Biochemist: The target is an HPt domain-containing protein from Gemmatimonadota.

Its sequence is: MDLSQYAELFLAESREHLSACNQLLLEWERQPAGLTPVSGLFRAVHTVKGMAATMGYARVTDLAHRMESLLDVLRRGAHPATDQLLQLLFRARDALERAVELSVVGRERELEVAEIVADLEHAALRVAAGKVGTPAEAPSEAGGRSSRRRRRAAWCR

The starting minibinder is: QRFDLRAENEEEFERKAREVLLAKAAEIAGDPDAPFTEENADELLDFIDDVVNNHPGEFKDIADMLLFWIVGDRVIEELLAAR

The two are predicted to dock like this:
């Protein structure tokens, strides 16, 4: 195959990124409010999508796009990890890895992705709807509170 | 201004790609003494998307487009690790 060397490189690089996703999901489970794991997940999936699109692997590209869309909503809304989201994202990661493996050997049609794609889309819509209902913030407080908030900047990292 | 990413071999391509990516990263970050941030990384990813999708003529072939993604990911990891 004229591009077999690059298919092997695509496979190896995609597997590294998906292995990193697995570690980031475990980290997010331990720290559900952490934004660093979600940002890393987004970048890893985005890169897999870009490489797959470049290689013409449509099944990988579509699945990665749906996973990326959910991660983007979660990241932008600072949505904490939940057991249900983590289970879905682990399933999506596993499906994405299988799509990668099948695509490089020309067998992408053997993977049924409709269910996981629908689940990702449904989750993204639910998260987006919850974000619209943003919790009330504390616009002004009694005059004595100002000294208690001097160190809030430390949490922005 | 056009990117000069055409190269005779993989080693030359990687060198040119790193030069383009590091120059863009410096432009994004603005201050070379400030740590590279997650937001800076997102902007560099957007740049990689733009180059591959909107400037395919800057590449010799599809293989170099794939290598640009690989080099770009490596550059981002290096910059985030340096902070």
């Amino acid at each position: 195959m004229d591009l077999s060397q690059y298919a092997e490189l695509f496979l190896a690089e995609s597997r590294e990124h998906l292995s990193a996703c697995n570690q980031l999901l475990l980290e997010w489970e331990r720290q559900p409010a952490g934004l660093t794991p979600v940002s890393g997940l987004f970048r890893a999936v985005h890169t897999v999508k870009g490489m797959a699109a470049t290689m013409g692997y449509a099944r990988v590209t579509d699945l990665a796009h749906r996973m990326e869309s959910l991660l983007d909503v979660l990241r932008r809304g600072a949505h904490p990890a939940t057991d249900q989201l983590l289970q879905l994202l682990f399933r999506a990661r596993d499906a994405l890895e299988r799509a990668v493996e099948l695509s490089v050997v020309g067998r992408e049609r053997e993977l049924e992705v409709a269910e996981i794609v629908a689940d990702l889309e449904h989750a993204a819509l639910r998260v987006a709807a919850g974000k619209v209902g943003t919790p009330a913030e504390a616009p002004s407080e009694a005059g004595g509170r100002s000294s208690r908030r001097r160190r809030r900047a430390a949490w922005c990292r | 201004q056009r990117f000069d990413l055409r190269a005779e071999n993989e080693e030359e391509f990687e060198r040119k790609a790193r030069e383009v990516l590091l120059a863009k990263a410096a432009e994004i970050a603005g201050d070379p003494d400030a740590p590279f941030t997650e937001e800076n990384a997102d902007e560099l990813l957007d740049f990689i998307d733009d180059v591959v999708n909107n400037h395919p003529g800057e590449f010799k072939d599809i293989a170099d487009m794939l290598l640009f993604w690989i080099v770009g990911d490596r550059v981002i990891e290096e910059l985030l690790a340096a902070r």

Structural biologist: All the structures and outcomes here are computed, and none has been confirmed by experiment.

Biochemist: The first round changes the binder's glutamate 38 to aspartate. What happens?

Structural biologist: Predicted binding is stronger, and this becomes the current lead. Glu38, in the binder's second helix, forms a salt bridge with the target's Arg43. Aspartate keeps that bridge and also rests against the target's Ser39. Being one carbon shorter, it may hold the same charge in a snugger position.

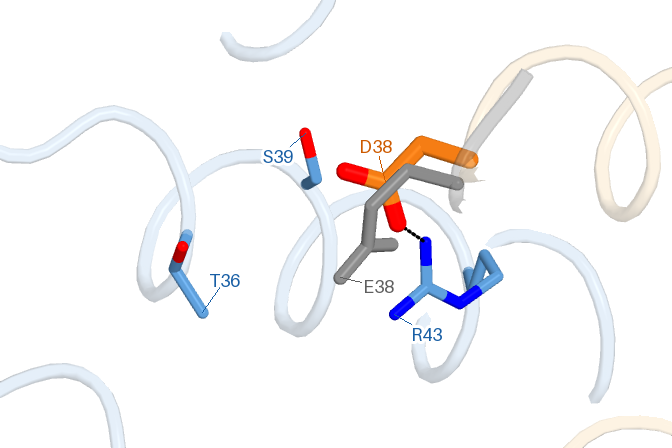
Binder glutamate 38 to aspartate near target Thr36, Ser39 and Arg43, with the old side chain gray, the new one orange and target residues blue. Here and below, any dashes link polar atoms that lie close in one sampled model; the description keeps to bonds found in a majority of the models.

Biochemist: With Asp38 in place, what about isoleucine 62 to valine?

Structural biologist: It is predicted to be tolerated, with no real change, so the lead stays. Ile62, in the binder's third helix, only grazes the target's Thr54 and Met55. Valine sits against the target's Leu3 and Thr54, apparently an even trade.

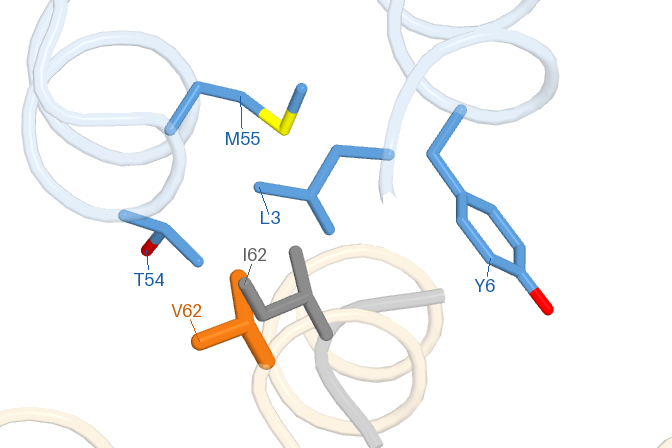
Binder isoleucine 62 to valine, with target Leu3, Tyr6, Thr54 and Met55.

Biochemist: And next door, alanine 63 to tryptophan?

Structural biologist: Predicted binding is much weaker. Ala63 lies against the target's Tyr6. Tryptophan reaches Leu9 too, but the binder shifts, its Asp49 loses a hydrogen bond to the target's His46, and its Leu66 leaves the target's Leu9. There seems to be too little room for the large ring.

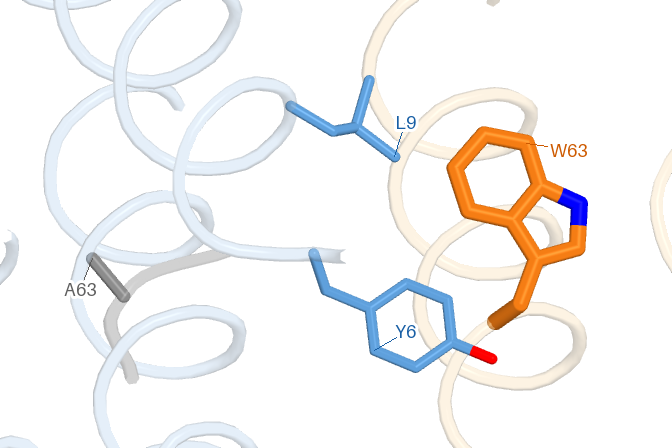
Binder alanine 63 to tryptophan beside target Tyr6 and Leu9, with the old binder laid onto the new pose.

Biochemist: How does the binder fare with leucine 45 to isoleucine, aspartate 61 to glutamate and isoleucine 62 to leucine together?

Structural biologist: The combination is predicted to be very damaging. Position 45, in the second helix, still meets the target's Arg43 and His46. In the loop, Glu61 loses the contact aspartate makes with the target's Met1, while Leu62 just brushes the target's Thr54. The pose moves as well. Each substitution is conservative, and this round can't apportion the loss.

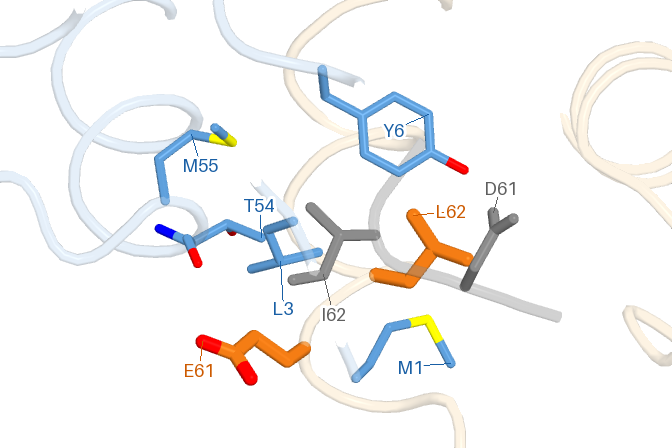
Binder isoleucine 62 to leucine and aspartate 61 to glutamate, with target Met1, Leu3, Tyr6, Thr54 and Met55.

Biochemist: What does leucine 66 to threonine do?

Structural biologist: It makes predicted binding far weaker. From the binder's third helix, Leu66 nestles against the target's Leu9 and Met51, whereas threonine reaches only Met55. A shorter, partly polar side chain probably covers this hydrophobic patch poorly.

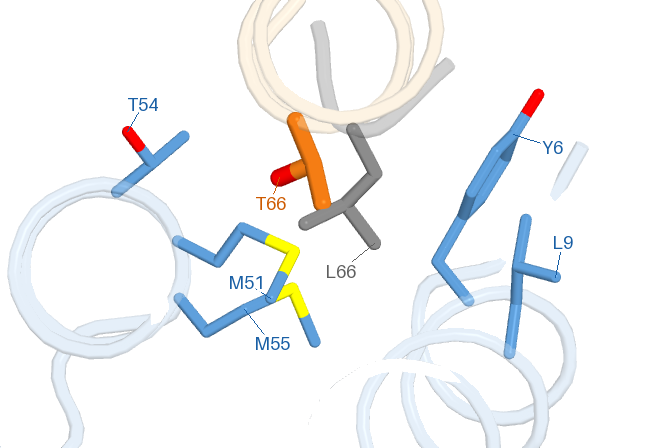
Binder leucine 66 to threonine, with target Tyr6, Leu9, Met51, Thr54 and Met55.

Biochemist: One turn along that helix, isoleucine 70 to phenylalanine?

Structural biologist: That is predicted to be severely damaging. Ile70 touches the target's Leu9 and Glu13, and phenylalanine keeps both while adding Met51. The contacts alone don't explain the loss, though a rigid ring may fit less comfortably here.

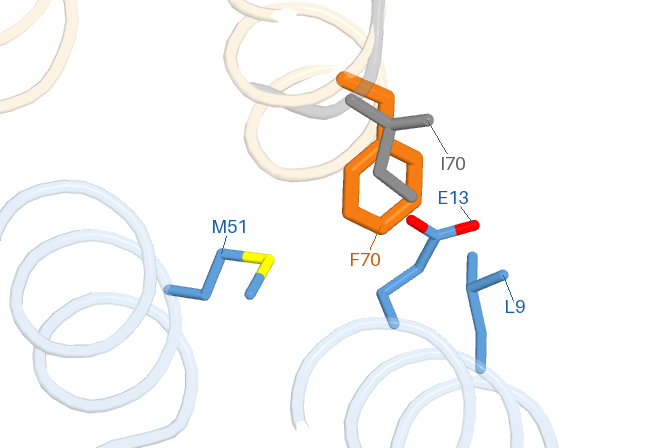
Binder isoleucine 70 to phenylalanine, with target Leu9, Glu13 and Met51.

Biochemist: Further along comes isoleucine 76 to glycine.

Structural biologist: Predicted binding is much weaker, and the binder can't be placed reliably. Ile76 only skims the target's Arg43, so that contact seems too slight to account for it. Perhaps isoleucine supports the binder's own fold, which a flexible glycine in the third helix could loosen.

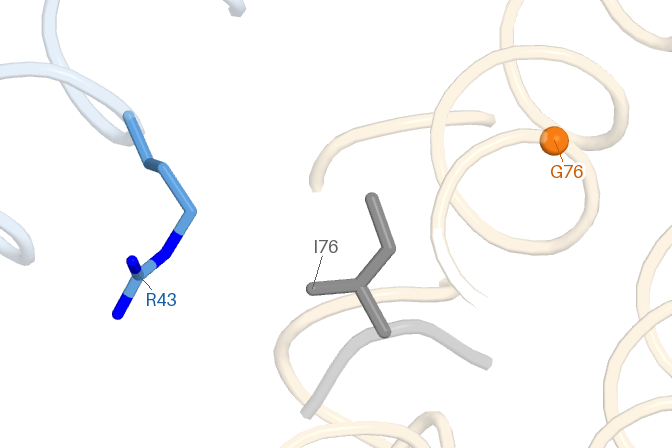
Binder isoleucine 76 to glycine near target Arg43, with the variant laid onto the earlier design's pose.

Biochemist: Back in the second helix, what of leucine 45 to arginine?

Structural biologist: The mutation is predicted to be highly damaging. Like leucine, arginine lies against the target's Arg43 and His46, but it brings a positive charge close to that of Arg43. Repulsion is a likely contributor.

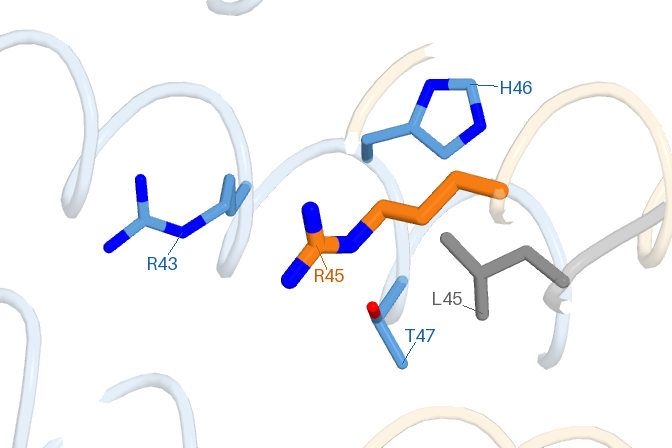
Binder leucine 45 to arginine, with target Arg43, His46 and Thr47.

Biochemist: And aspartate 42 to glutamate, in the same helix?

Structural biologist: Predicted binding is essentially unchanged, so the lead keeps Asp42, which forms a salt bridge with the target's Arg75. The longer glutamate pairs with both Arg75 and Arg76 and touches the target's Phe42, while the binder's Asp38 gains a hydrogen bond to the target's Ser39. However, glutamate also approaches the target's negatively charged Asp72, which may cancel those gains.

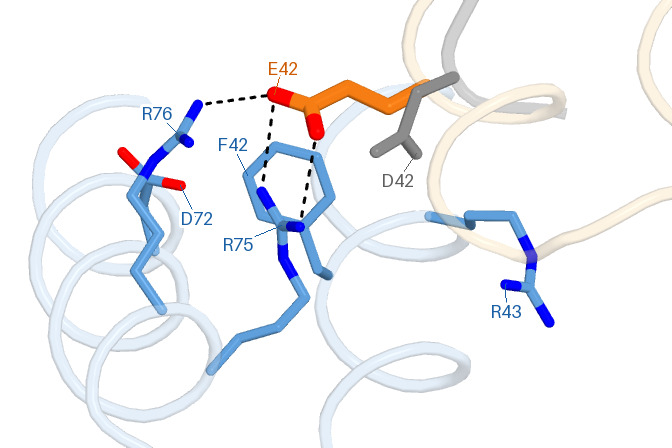
Binder aspartate 42 to glutamate, with target Phe42, Arg43, Asp72, Arg75 and Arg76.

Biochemist: Suppose aspartate 42 to glutamate comes with aspartate 49 to tyrosine.

Structural biologist: Then predicted binding is far weaker. In the lead, these second-helix residues hold the target's Arg75 and His46 respectively, but the variant has no dependable placement from which to read contacts. Since Glu42 alone is tolerated, suspicion falls on the bulky Tyr49, by itself or in combination.

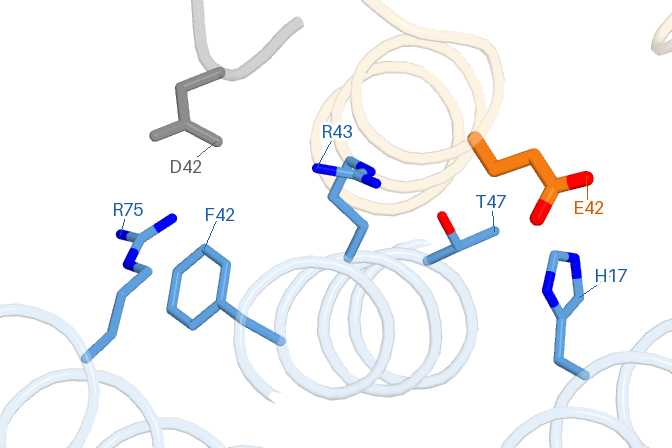
Binder aspartate 42 to glutamate, with target Phe42, Arg43 and Arg75, the variant being laid onto the earlier design's pose.

Biochemist: What does leucine 45 to isoleucine do on its own?

Structural biologist: It is predicted to be damaging, though less so than arginine. The contacts with the target's Arg43 and His46 remain. Elsewhere, the binder's Asp42 gains a salt bridge to the target's Arg43 and its Ile62 settles against Thr54, but its Asp49 loses the bond to His46 and its Leu66 loses Leu9. Branching nearer the backbone may subtly alter how the helix sits.

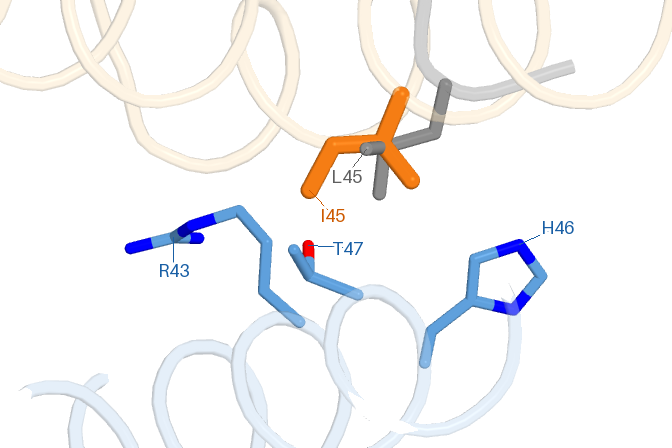
Binder leucine 45 to isoleucine, with target Arg43, His46 and Thr47.

Biochemist: Next, aspartate 49 to asparagine with aspartate 73 to asparagine?

Structural biologist: The pair is predicted to be tolerated, with no clear gain, and isn't carried forward. Asn49 gives up the hydrogen bond to the target's His46. In the third helix, Asn73 keeps aspartate's contact with the target's His17 and adds a hydrogen bond to Thr47. Either the effects offset each other or neither charge matters much.

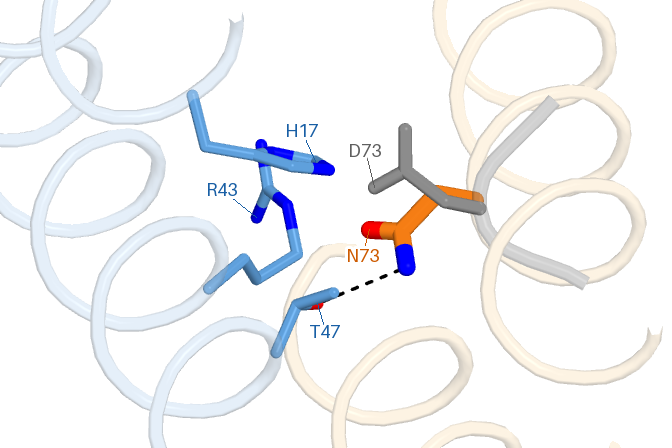
Binder aspartate 73 to asparagine, with target His17, Arg43 and Thr47.

Biochemist: How about leucine 45 to isoleucine plus leucine 66 to tyrosine?

Structural biologist: Predicted binding is much weaker. Ile45 keeps its usual neighbours, and Tyr66 adds the target's Phe10 and Met55 to Leu9 and Met51. Yet the binder's Asp49, Ile70 and Asp73 lose the target's His46, Leu9 and His17, respectively. The drop exceeds that for Ile45 alone, suggesting that tyrosine gains its contacts by crowding out others.

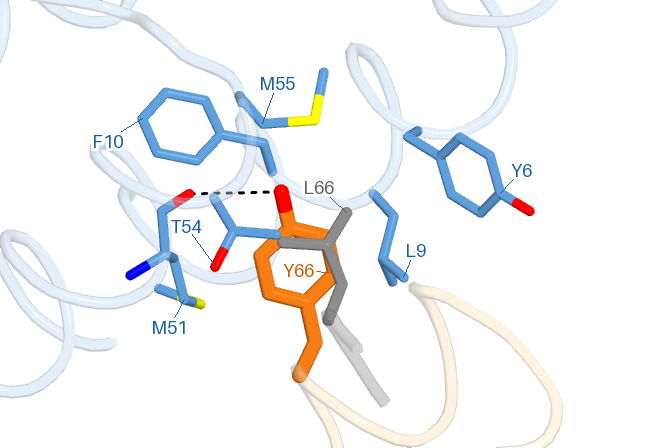
Binder leucine 66 to tyrosine, with target Tyr6, Leu9, Phe10, Met51, Thr54 and Met55.

Biochemist: And leucine 45 to tyrosine, aspartate 61 to arginine and isoleucine 70 to serine?

Structural biologist: Together they are predicted to be very damaging. Tyr45 stays against the target's Arg43 and His46, Arg61 loses the target's Met1, and the binder's Asp49 lets go of His46. Ser70 swaps isoleucine's packing against the target's Leu9 and Glu13 for hydrogen bonds to Glu13 and His17. Those bonds may not repay the lost hydrophobic contact, but no single mutation can be blamed.

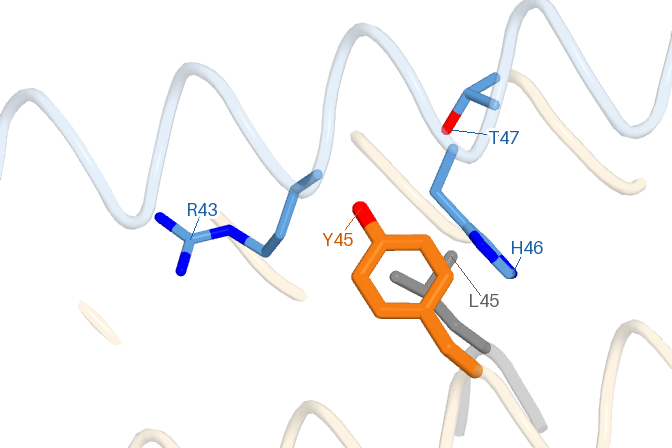
Binder leucine 45 to tyrosine, with target Arg43, His46 and Thr47.

Biochemist: What about leucine 45 to aspartate with alanine 63 to tryptophan?

Structural biologist: Predicted binding is far weaker, and the arrangement of the complex becomes uncertain. In the lead, Leu45 meets the target's Arg43 and His46, and Ala63 meets its Tyr6. Trp63 is already very damaging alone, so this says little about Asp45, except that a negative charge there doesn't rescue it.

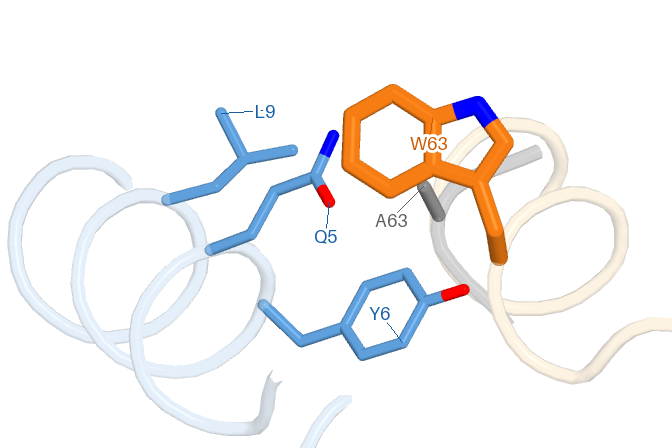
Binder alanine 63 to tryptophan, with target Gln5, Tyr6 and Leu9.

Biochemist: Now glutamate 10 to proline, together with aspartate 73 to glycine?

Structural biologist: This is predicted to be advantageous, and it becomes the current lead. Position 10, in the binder's first helix, has no consistent target contact before or after. Gly73 gives up the target's His17, and the binder's Leu66 comes off Leu9, now lying against the target's Tyr6, Met51 and Met55. The contacts don't account for the gain, and either mutation could be responsible.

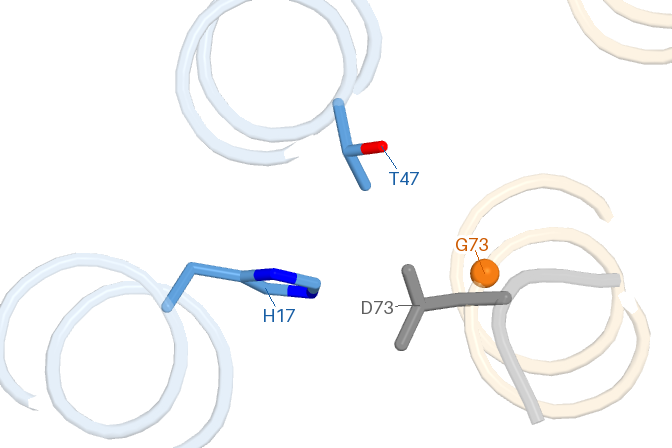
Binder aspartate 73 to glycine, with target His17 and Thr47.

Biochemist: On that lead, what follows from aspartate 49 to tyrosine, leucine 66 to alanine and leucine 80 to asparagine?

Structural biologist: Predicted binding becomes much weaker. Tyr49 has no bond to the target's His46, and Ala66 trades the target's Tyr6 and Met51 for Thr54, keeping Met55. Late in the third helix, Asn80 grazes the target's Arg43 just as leucine does. The binder shifts, and its Asp38 leaves the target's Ser39. An underfilled hydrophobic patch is plausible, but Tyr49 is also suspect.

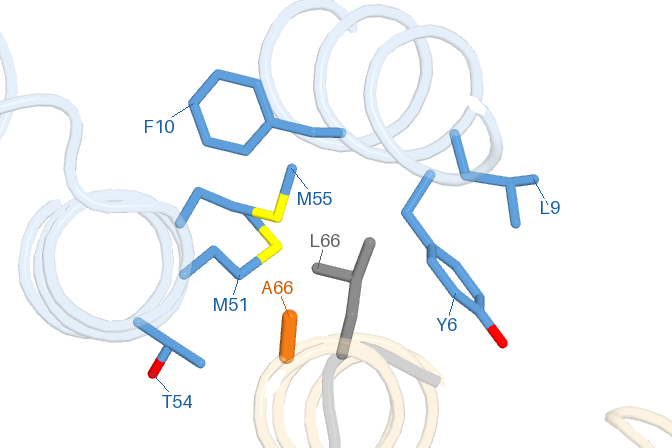
Binder leucine 66 to alanine, with target Tyr6, Leu9, Phe10, Met51, Thr54 and Met55.

Biochemist: And aspartate 38 to glycine, aspartate 49 to alanine and leucine 66 to alanine?

Structural biologist: The set is predicted to be severely damaging. Gly38 loses the salt bridge to the target's Arg43 and the contact with Ser39, Ala49 can't hydrogen bond to His46, and Ala66 retains only Met55. The binder's Ala41 also leaves the target's Arg43. Polar and hydrophobic contacts vanish together, so their costs can't be separated.

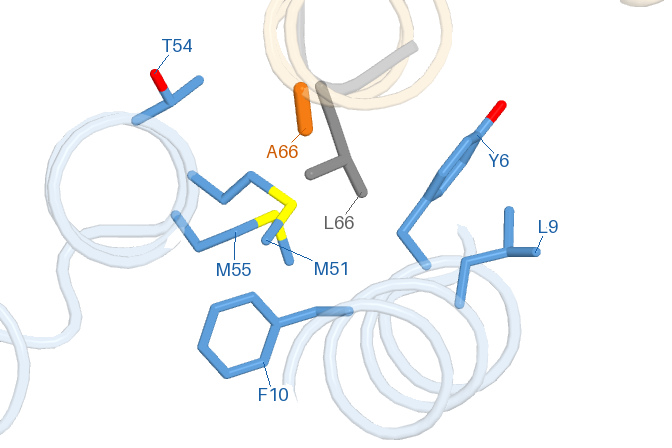
Binder leucine 66 to alanine, shown with target Tyr6, Leu9, Phe10, Met51, Thr54 and Met55.

Biochemist: What about glutamate 14 to methionine, isoleucine 62 to asparagine and alanine 63 to glycine?

Structural biologist: Predicted binding is stronger, and this takes over as the current lead. Position 14, in the first helix, has no lasting target contact either way. Asn62 keeps isoleucine's contact with the target's Thr54 and adds a hydrogen bond to its backbone, while Gly63 eases away from the target's Tyr6. The binder's Pro10 now reaches the target's Met1, and its Leu66 reaches Phe10. The new bond and extra room may both help, but neither is tested alone.

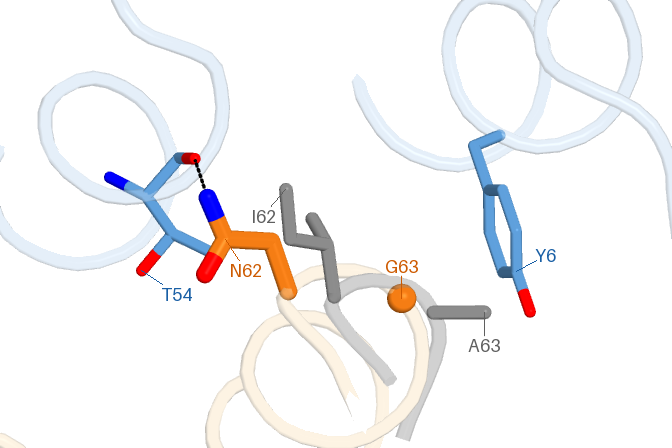
Binder isoleucine 62 to asparagine and alanine 63 to glycine, with target Tyr6 and Thr54.

Biochemist: Which design is best overall?

Structural biologist: That one, which carries Pro10, Met14, Asp38, Asn62, Gly63 and Gly73. Its predicted binding is much stronger than the starting design's, and its interface is modelled with confidence.

Its sequence is: QRFDLRAENPEEFMRKAREVLLAKAAEIAGDPDAPFTDENADELLDFIDDVVNNHPGEFKDNGDMLLFWIVGGRVIEELLAAR

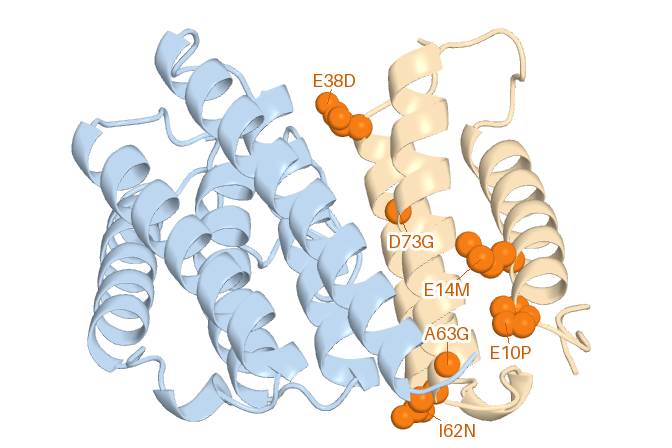
The whole final complex, with the target pale blue, the binder pale orange and side chains that differ from the start as orange spheres.

Biochemist: So what does this target want from a binder?

Structural biologist: The predictions favor well-fitted hydrophobic side chains along the binder's third helix. Leu66 covers the target's Tyr6, Phe10, Met51 and Met55, and Ile70 meets its Leu9 and Glu13. The binder's Trp69 lies across the target's His46, Thr47, Gly50 and Met51 and hydrogen bonds to the Gly50 backbone, though it is never varied. Nor are the binder's Met65, Leu67 and Arg74, which meet the target's Thr54, Tyr6 and Glu13, respectively. The best design also has a small residue at 63 and a hydrogen-bonding asparagine at 62.

On the second helix, they favor acidic residues facing the target's arginines: aspartate at 38 for Arg43, and aspartate or glutamate at 42 for Arg75. Between Arg43 and His46 of the target, binder position 45 does best with leucine. The charges at binder positions 49 and 73 look more dispensable.

They argue against large rings at binder positions 63, 66 and 70, and probably 49, as well as shrinking Leu66, arginine or isoleucine at 45, and glycine at 76. Here, a side chain that touches more of the target often gives weaker predicted binding, so fit appears to matter more than reach.